The starting design was a nanobody set against a DUF7674 domain-containing protein from Bacteroidota.

Target sequence: MNDFEKLDIFISKIVKDKLYEMVPEYSYYENEETGIYFFMNEFTSALIDEIEQSQSNKFIDNSFEFINSLGESHNLEIVNIVKVGVLEILYTSEKLKREKIEELLSEKLKPIFRSFSKYYY

Starting nanobody: QVQLQESGGGLVQPGGSLRLSCAASGSDKIPHAMGWYRQDPGKGRELVALISRFGNADYAGSVKGRFTISRDNAKNTVYLEMSSLKPEDTAVYYCNARQRLGVRNGLSFWGQGTQVTVSS

Computed backbone of the complex, before any changes:
Amino acid sequence: MNDFEKLDIFISKIVKDKLYEMVPEYSYYENEETGIYFFMNEFTSALIDEIEQSQSNKFIDNSFEFINSLGESHNLEIVNIVKVGVLEILYTSEKLKREKIEELLSEKLKPIFRSFSKYYY
Amino acid sequence: QVQLQESGGGLVQPGGSLRLSCAASGSDKIPHAMGWYRQDPGKGRELVALISRFGNADYAGSVKGRFTISRDNAKNTVYLEMSSLKPEDTAVYYCNARQRLGVRNGLSFWGQGTQVTVSS
Repeated sequence: MNDFEKLDIFISKIVKDKLYEMVPEYSYYENEETGIYFFMNEFTSALIDEIEQSQSNKFIDNSFEFINSLGESHNLEIVNIVKVGVLEILYTSEKLKREKIEELLSEKLKPIFRSFSKYYY
Repeated sequence: QVQLQESGGGLVQPGGSLRLSCAASGSDKIPHAMGWYRQDPGKGRELVALISRFGNADYAGSVKGRFTISRDNAKNTVYLEMSSLKPEDTAVYYCNARQRLGVRNGLSFWGQGTQVTVSS
């Protein structure tokens, strides 16, 4: 295992651990070791489904607190995980209103979310 | 109840290529994830590749760069393009599909398995 693979594993563990800490309502399939982008896609899939049901709930609130907390990171790989693993999927979802999602994002993540307009439309 | 229909296995020489297919039916929702596991005789089932409904894939280290997973959500079908096959890739390959039961739980569904044999 080379140094880049070790760093990727470390970053993945940080993000996964933080998700479980901040979003205790969420669970992932047991006995599964998956890459961080696939993992974050599964989380985002669950979040989209809950938002689509139009329910105000603790899972949605905690999910955006988690997403926004990752946006505060000085590690560019963690910010990219949020951008690609979560925000791009939220931006391109046909089931969600972009303005409503933007309102839930931190000031640091809002411009990243808006930047997707360069690629979609 | 999700049913999985696999195809594309067989016998191939080292360095050869195969394409596995797996179609999911029996649900009105697309699976949250689909993929492939494999099992050698006398060993546990190991992950080969998974793909989310958004197209991000995860690969076992041993197949990275040689196998490509892809997905057609309109057909609820997952594909595994296998190239540069080695004798070590010989196994029964199982299709897997995952359905979420809300934010906490999910169900896994498995195909019957298809044999891939890489031999001179």

Numbering is sequential along each chain, not by an antibody scheme. All structures and outcomes here were computed, and none was measured.

The nanobody's CDR2 lay along a target helix, with Leu50, Ser52 and Asp58 around target Phe38, Phe54 against target Ile89, and Arg53 paired with target Asp49. In CDR3, Arg98 formed a salt bridge with target Glu32, while Arg100, Val103 and Arg104 held the target loop around Ser27.

I51T/R100K/N105Q was far inferior to the starting design by the score. No reliable pose emerged. Binder Ile51 and Asn105 had been peripheral, but Arg100 had hydrogen-bonded to target Tyr26 and Ser27 and paired with Glu42. Lysine keeps the charge without arginine's broad hydrogen-bonding head, making R100K the likeliest cause.

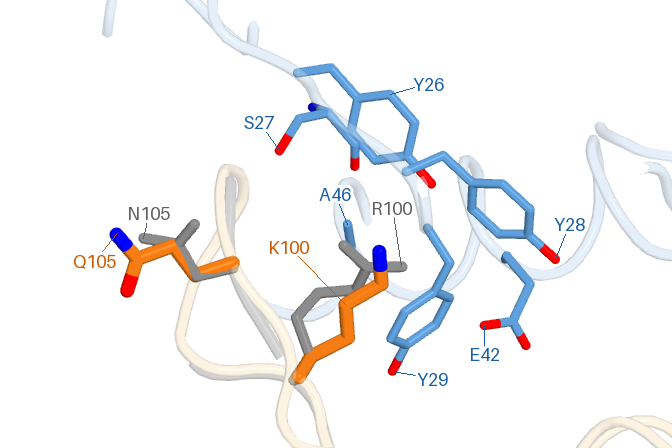
R100K and N105Q near target Tyr26, Ser27 and Glu42, with old side chains gray, new ones orange and target residues blue. These views use one predicted model apiece and draw its polar contacts as dashes; the text counts only contacts that most of the models share.

I51Y/V103P raised predicted affinity and became the running best. Binder position 51 still only grazed target Phe38. Pro103 kept valine's contacts with target Glu50 and Phe59 and its backbone bond to Ser27, while trading Glu25 for Tyr26. Proline may have stiffened CDR3 in a useful shape, outweighing binder Ser52's lost contacts with target Asn41.

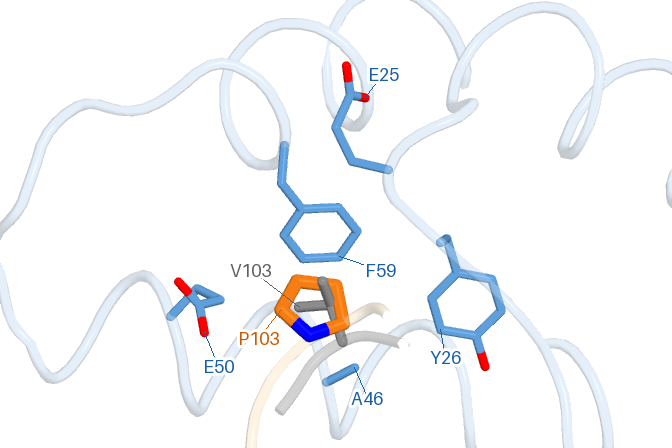
V103P among target Glu25, Tyr26, Glu50 and Phe59.

R53L/D58L was predicted to be severely damaging, and the complex could not be placed with confidence. Binder Arg53 had bonded to target Ser45 and Asp49, and Asp58 to the backbone of target Gly35. Leucine side chains can make none of these polar links.

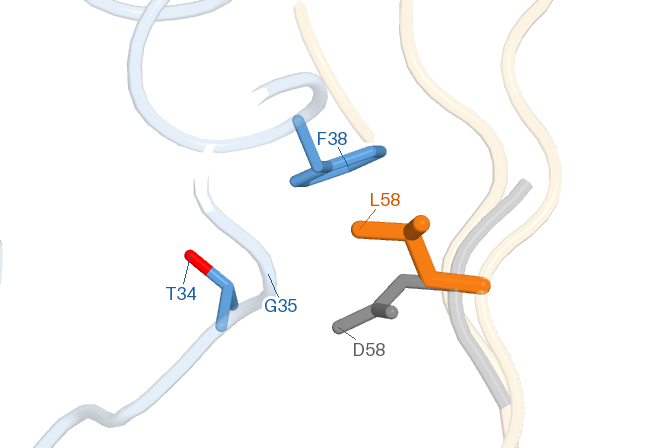
D58L near target Thr34, Gly35 and Phe38, with the variant laid onto the earlier design's pose.

R104I/L107M weakened the modelled interaction. Binder Ile104 kept arginine's contacts with target Glu25 and Ser27, and position 107 stayed marginal, though Pro103 slipped off target Tyr26. Removing a positive charge beside Glu25 may have contributed.

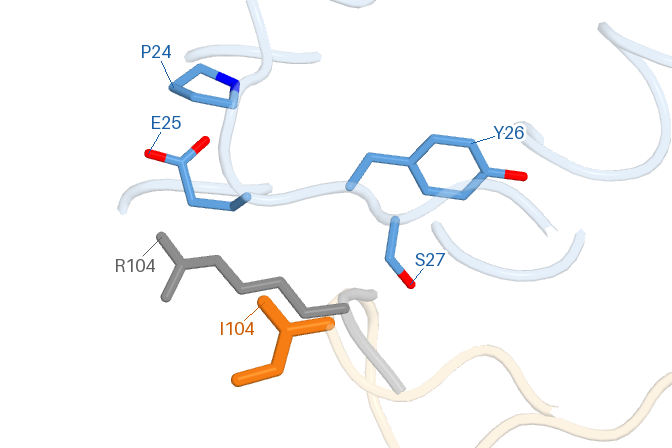
R104I beside the target loop from Pro24 to Ser27.

With F54Y/D58N/R98K, predicted affinity was much lower. Binder Tyr54 lost phenylalanine's contacts with target Asn41 and Ile48, and Lys98 lost arginine's salt bridges to target Glu32 and Glu42. Asn58 kept the bond to target Gly35 and added contact with Thr34. The losses at 54 and 98 offered a possible, unproven explanation.

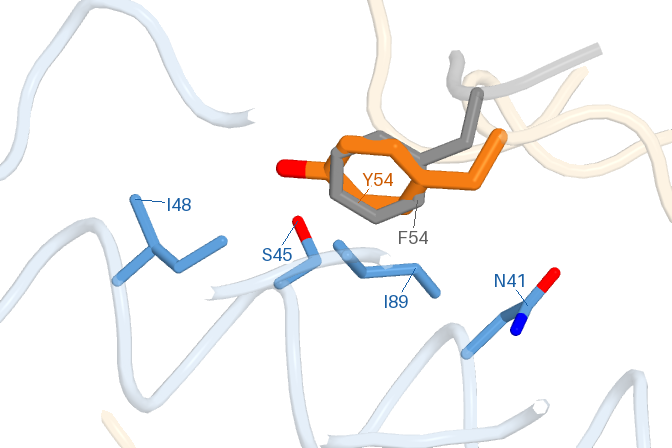
F54Y near target Asn41, Ser45, Ile48 and Ile89.

H32N/R53K was predicted to be tolerated, about level with the running best, and was not kept. Binder Asn32 still bonded to target Ser45 but lacked histidine's bond to Asp49, and Lys53 lost the Asp49 salt bridge and only brushed Ser45. Those links were apparently dispensable here, perhaps because a positive charge remained near the acidic surface.

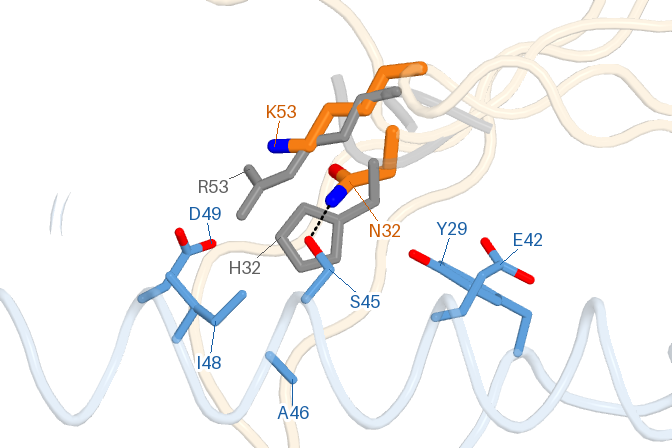
H32N and R53K near target Ser45 and Asp49.

L50Y/D58E/L107V was expected to hurt badly. Binder positions 50 and 58 still touched target Phe38, Glu58 still bonded to Gly35, and Val107 remained peripheral. Binder Arg100 let go of target Tyr29. Larger side chains may have crowded Phe38, but the contacts did little to explain so large a drop.

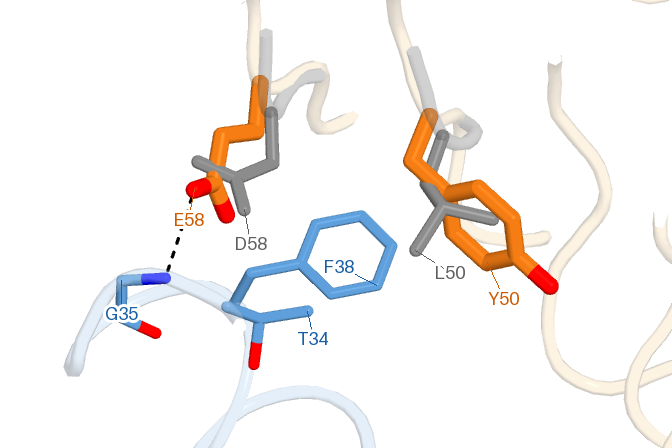
D58E and L50Y around target Thr34, Gly35 and Phe38.

R100Y/S108W was inferior by the score. Binder Tyr100 gave up arginine's hydrogen bonds to target Tyr26, Ser27 and Tyr29, spreading instead across Ala46, Asp49 and Phe59 and bonding to Glu50. Trp108 hardly reached the target. The broader packing seemingly did not replace a cation tied into the target loop.

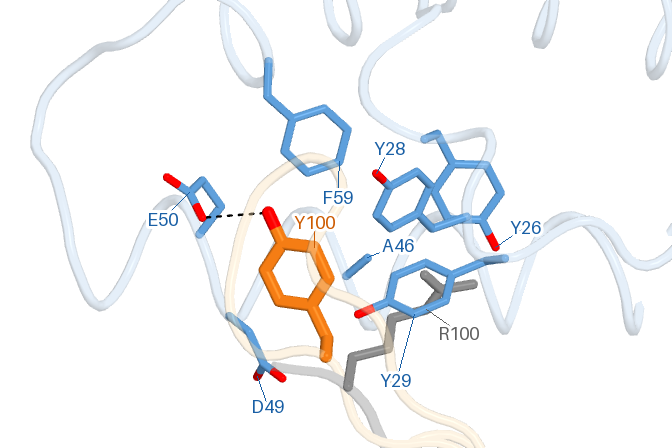
R100Y among target Tyr26, Tyr29, Ala46, Asp49, Glu50 and Phe59.

R53Y/L107Y was predicted to do heavy damage and left no trustworthy pose. Binder Leu107 had only skimmed target Tyr29, so suspicion fell on replacing Arg53 with a neutral ring beside target Asp49.

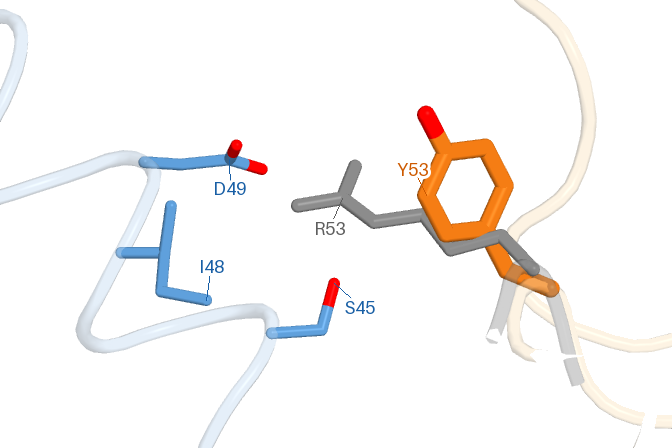
R53Y near target Ser45, Ile48 and Asp49.

R53F/R104Y also came out far inferior by the score, with the binding mode unresolved. It removed binder cations beside target Asp49 and Glu25. Every design with a neutral residue at 53 had lost its pose while the lysine design had not, suggesting that charge mattered, although each carried another mutation.

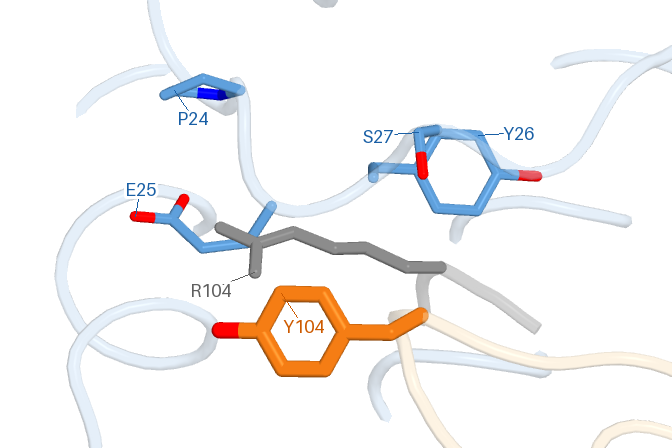
R104Y beside target Pro24, Glu25, Tyr26 and Ser27.

H32N/N56I/D58N strengthened the modelled interaction and became the running best. Binder Ile56 exchanged a hydrogen bond to target Asn41 for packing against Phe38 and Asn41, and Ser52 regained its own bond to Asn41. Asn58 kept the Gly35 bond and added Thr34, while Asn32 held only Ser45. Better nonpolar cover and one less negative charge facing an acidic target were plausible reasons, though no mutation was isolated.

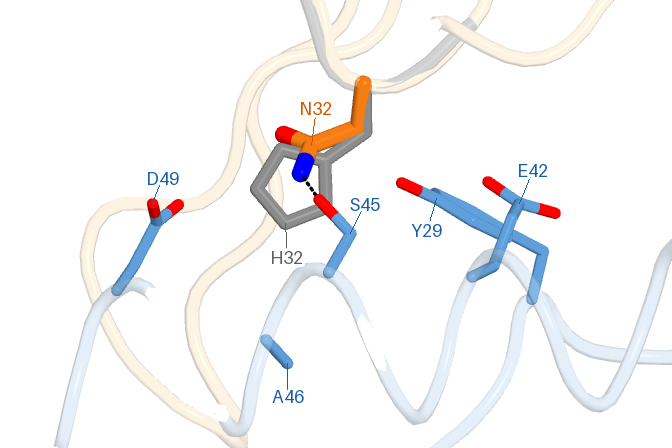
H32N near target Glu42, Ser45 and Asp49.

F54Y/R98K left predicted affinity about unchanged and was not carried forward. Binder Tyr54 lost target Asn41 but this time kept Ile48, along with Ser45 and Ile89. Lys98 again lacked both salt bridges. Their loss alone therefore seemed unlikely to explain the earlier large drop, and the effect of this pair appeared to depend on its background.

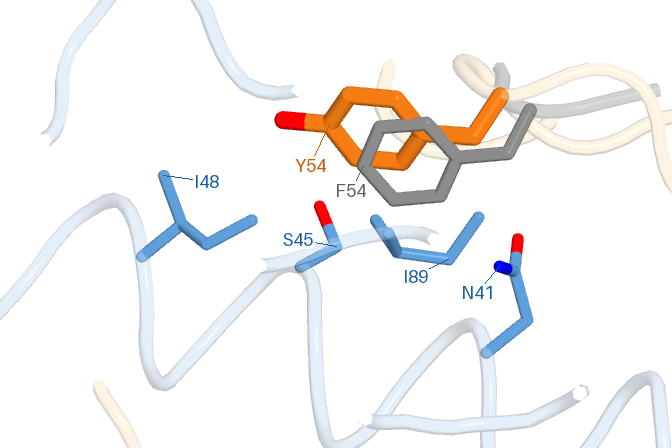
F54Y against target Ser45, Ile48 and Ile89.

A33Y/R100S was expected to hurt severely, and no dependable complex was obtained. Binder Ala33 had sat just off target Phe38 and Glu42, where tyrosine may not fit. Serine at 100 was probably too short to reproduce arginine's bonds to target Tyr26 and Ser27.

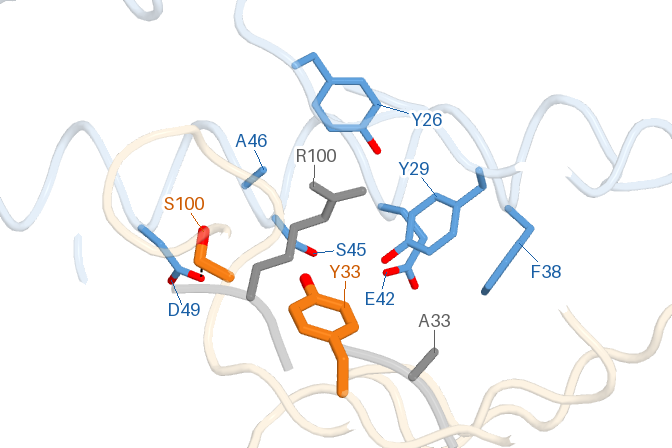
R100S and A33Y near target Tyr26, Tyr29, Phe38 and Glu42.

Under N58Y/R104V, the modelled interaction became much weaker. Binder Tyr58 still touched target Thr34 and Phe38, but its backbone partner shifted from Gly35 to Glu33. Val104 lost arginine's bonds to target Pro24 and Ser27 and most of its contact with Glu25. Either change could have been responsible.

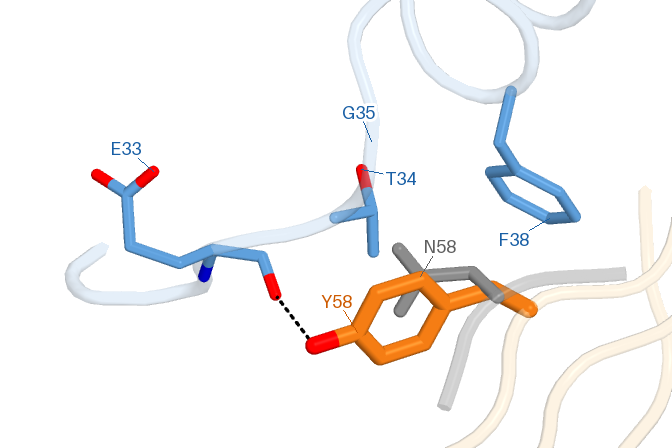
N58Y beside target Glu33, Thr34, Gly35 and Phe38.

L50F/N58F gave far lower predicted affinity. Binder Phe50 stayed on target Phe38, while Phe58 left Thr34 and Gly35 for Tyr37, Phe38 and Asn41. Hydrogen bonds from binder Tyr37 to target Glu32 and from binder Ser52 to target Asn41 disappeared. The two rings seemed to disturb the fit around Phe38.

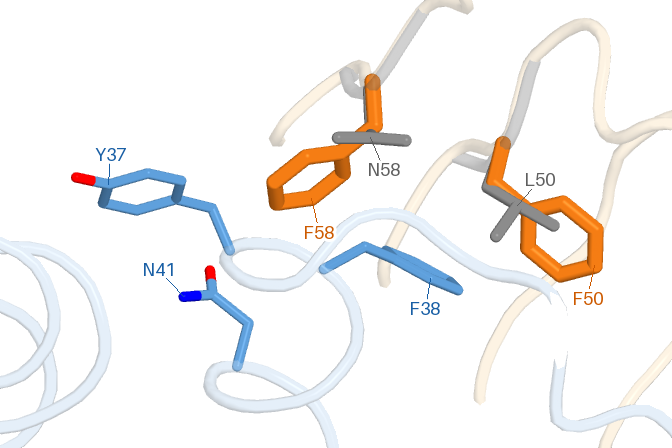
N58F and L50F near target Tyr37, Phe38 and Asn41, with the old binder laid onto the new pose.

I56Y/P103I was predicted to be strongly damaging. Binder Tyr56 kept target Asn41 but lost Phe38. Ile103 still reached target Glu50 and Phe59, but traded Tyr26 for Glu25 and lost the backbone bond to Ser27 that both valine and proline had made. Both sites may have preferred their more compact occupants.

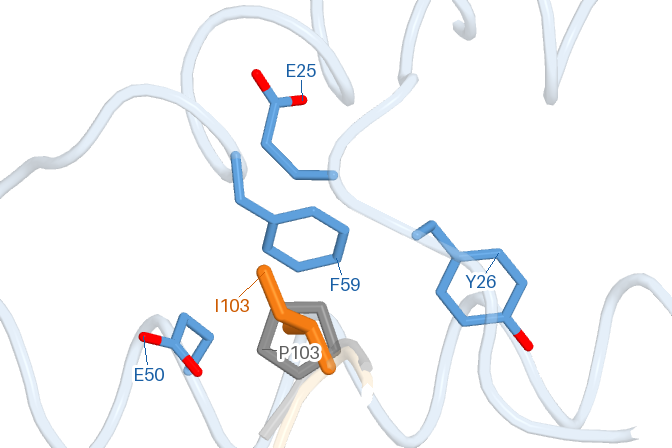
P103I among target Glu25, Tyr26, Glu50 and Phe59.

Y51I/R98K was predicted to be advantageous and became the running best. Binder position 51, back to isoleucine, remained barely in contact. Lys98 stayed on target Tyr29 and this time both packed and paired with Glu32, though arginine's link to Glu42 was gone. Binder Asn32 gained a bond to target Asp49. Given lysine's mixed history at 98, the reversion may have shared in the gain.

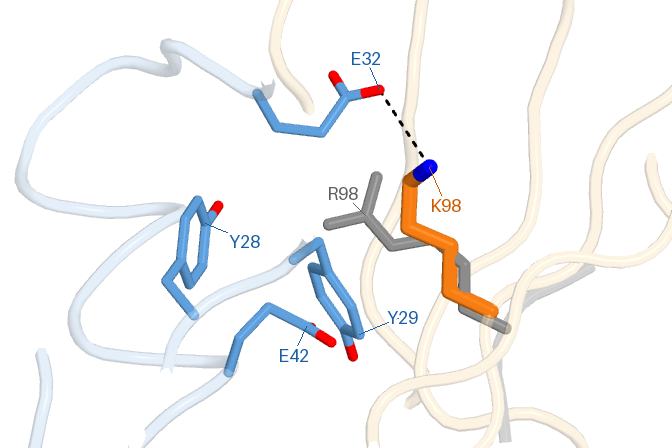
R98K near target Tyr29, Glu32 and Glu42.

N58L/G102R lowered predicted affinity. Binder Leu58 kept target Thr34 and Phe38 but could not bond to Gly35. Gly102 had grazed target Glu50, yet Arg102 found no stable partner. The lost hydrogen bond or the loss of glycine's flexibility could account for the decline.

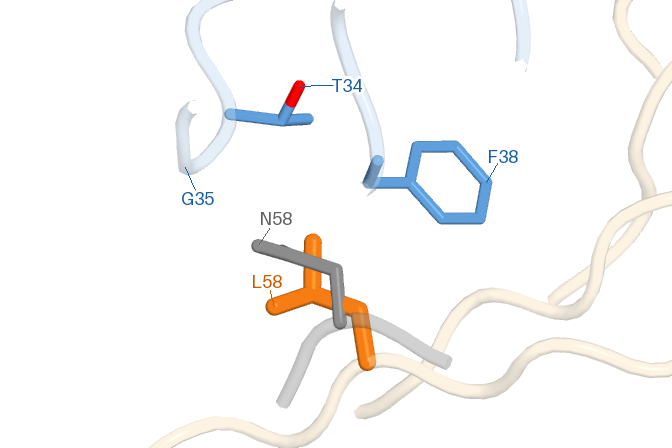
N58L beside target Thr34, Gly35 and Phe38.

The overall best design carried H32N/N56I/D58N/R98K/V103P. It was far superior to the start by the score, and its interface was predicted with confidence.

Final nanobody: QVQLQESGGGLVQPGGSLRLSCAASGSDKIPNAMGWYRQDPGKGRELVALISRFGIANYAGSVKGRFTISRDNAKNTVYLEMSSLKPEDTAVYYCNAKQRLGPRNGLSFWGQGTQVTVSS

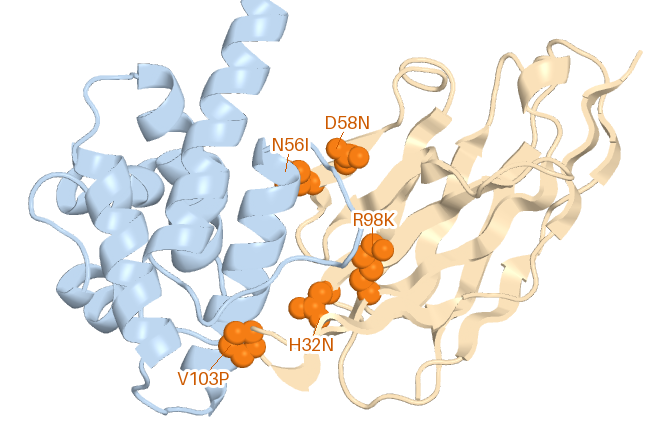
The final complex, target pale blue and binder pale orange, with side chains that differ from the start as orange spheres.

Since mutations came in groups, the lessons for single positions are inferences. Along the target helix, the predictions favored moderate nonpolar side chains at binder 50 and 56, around target Tyr37, Phe38 and Asn41, and an aromatic ring at 54 against Ile48 and Ile89. They favored small polar residues at 32, 52 and 58 for bonding to target Ser45, Asn41 and the Gly35 backbone, respectively, and a positive charge at 53 near Asp49.

In CDR3, the predictions favored a cation at 98 beside target Glu32, arginines at 100 and 104 to hold the Pro24 to Tyr29 loop, and proline at 103, resting on Tyr26 and Phe59 with its backbone bonded to Ser27. They argued against neutralizing 53 or 104, replacing Arg100, lengthening 58 or making it nonpolar, and adding rings at 33, 50 or 56 around target Phe38.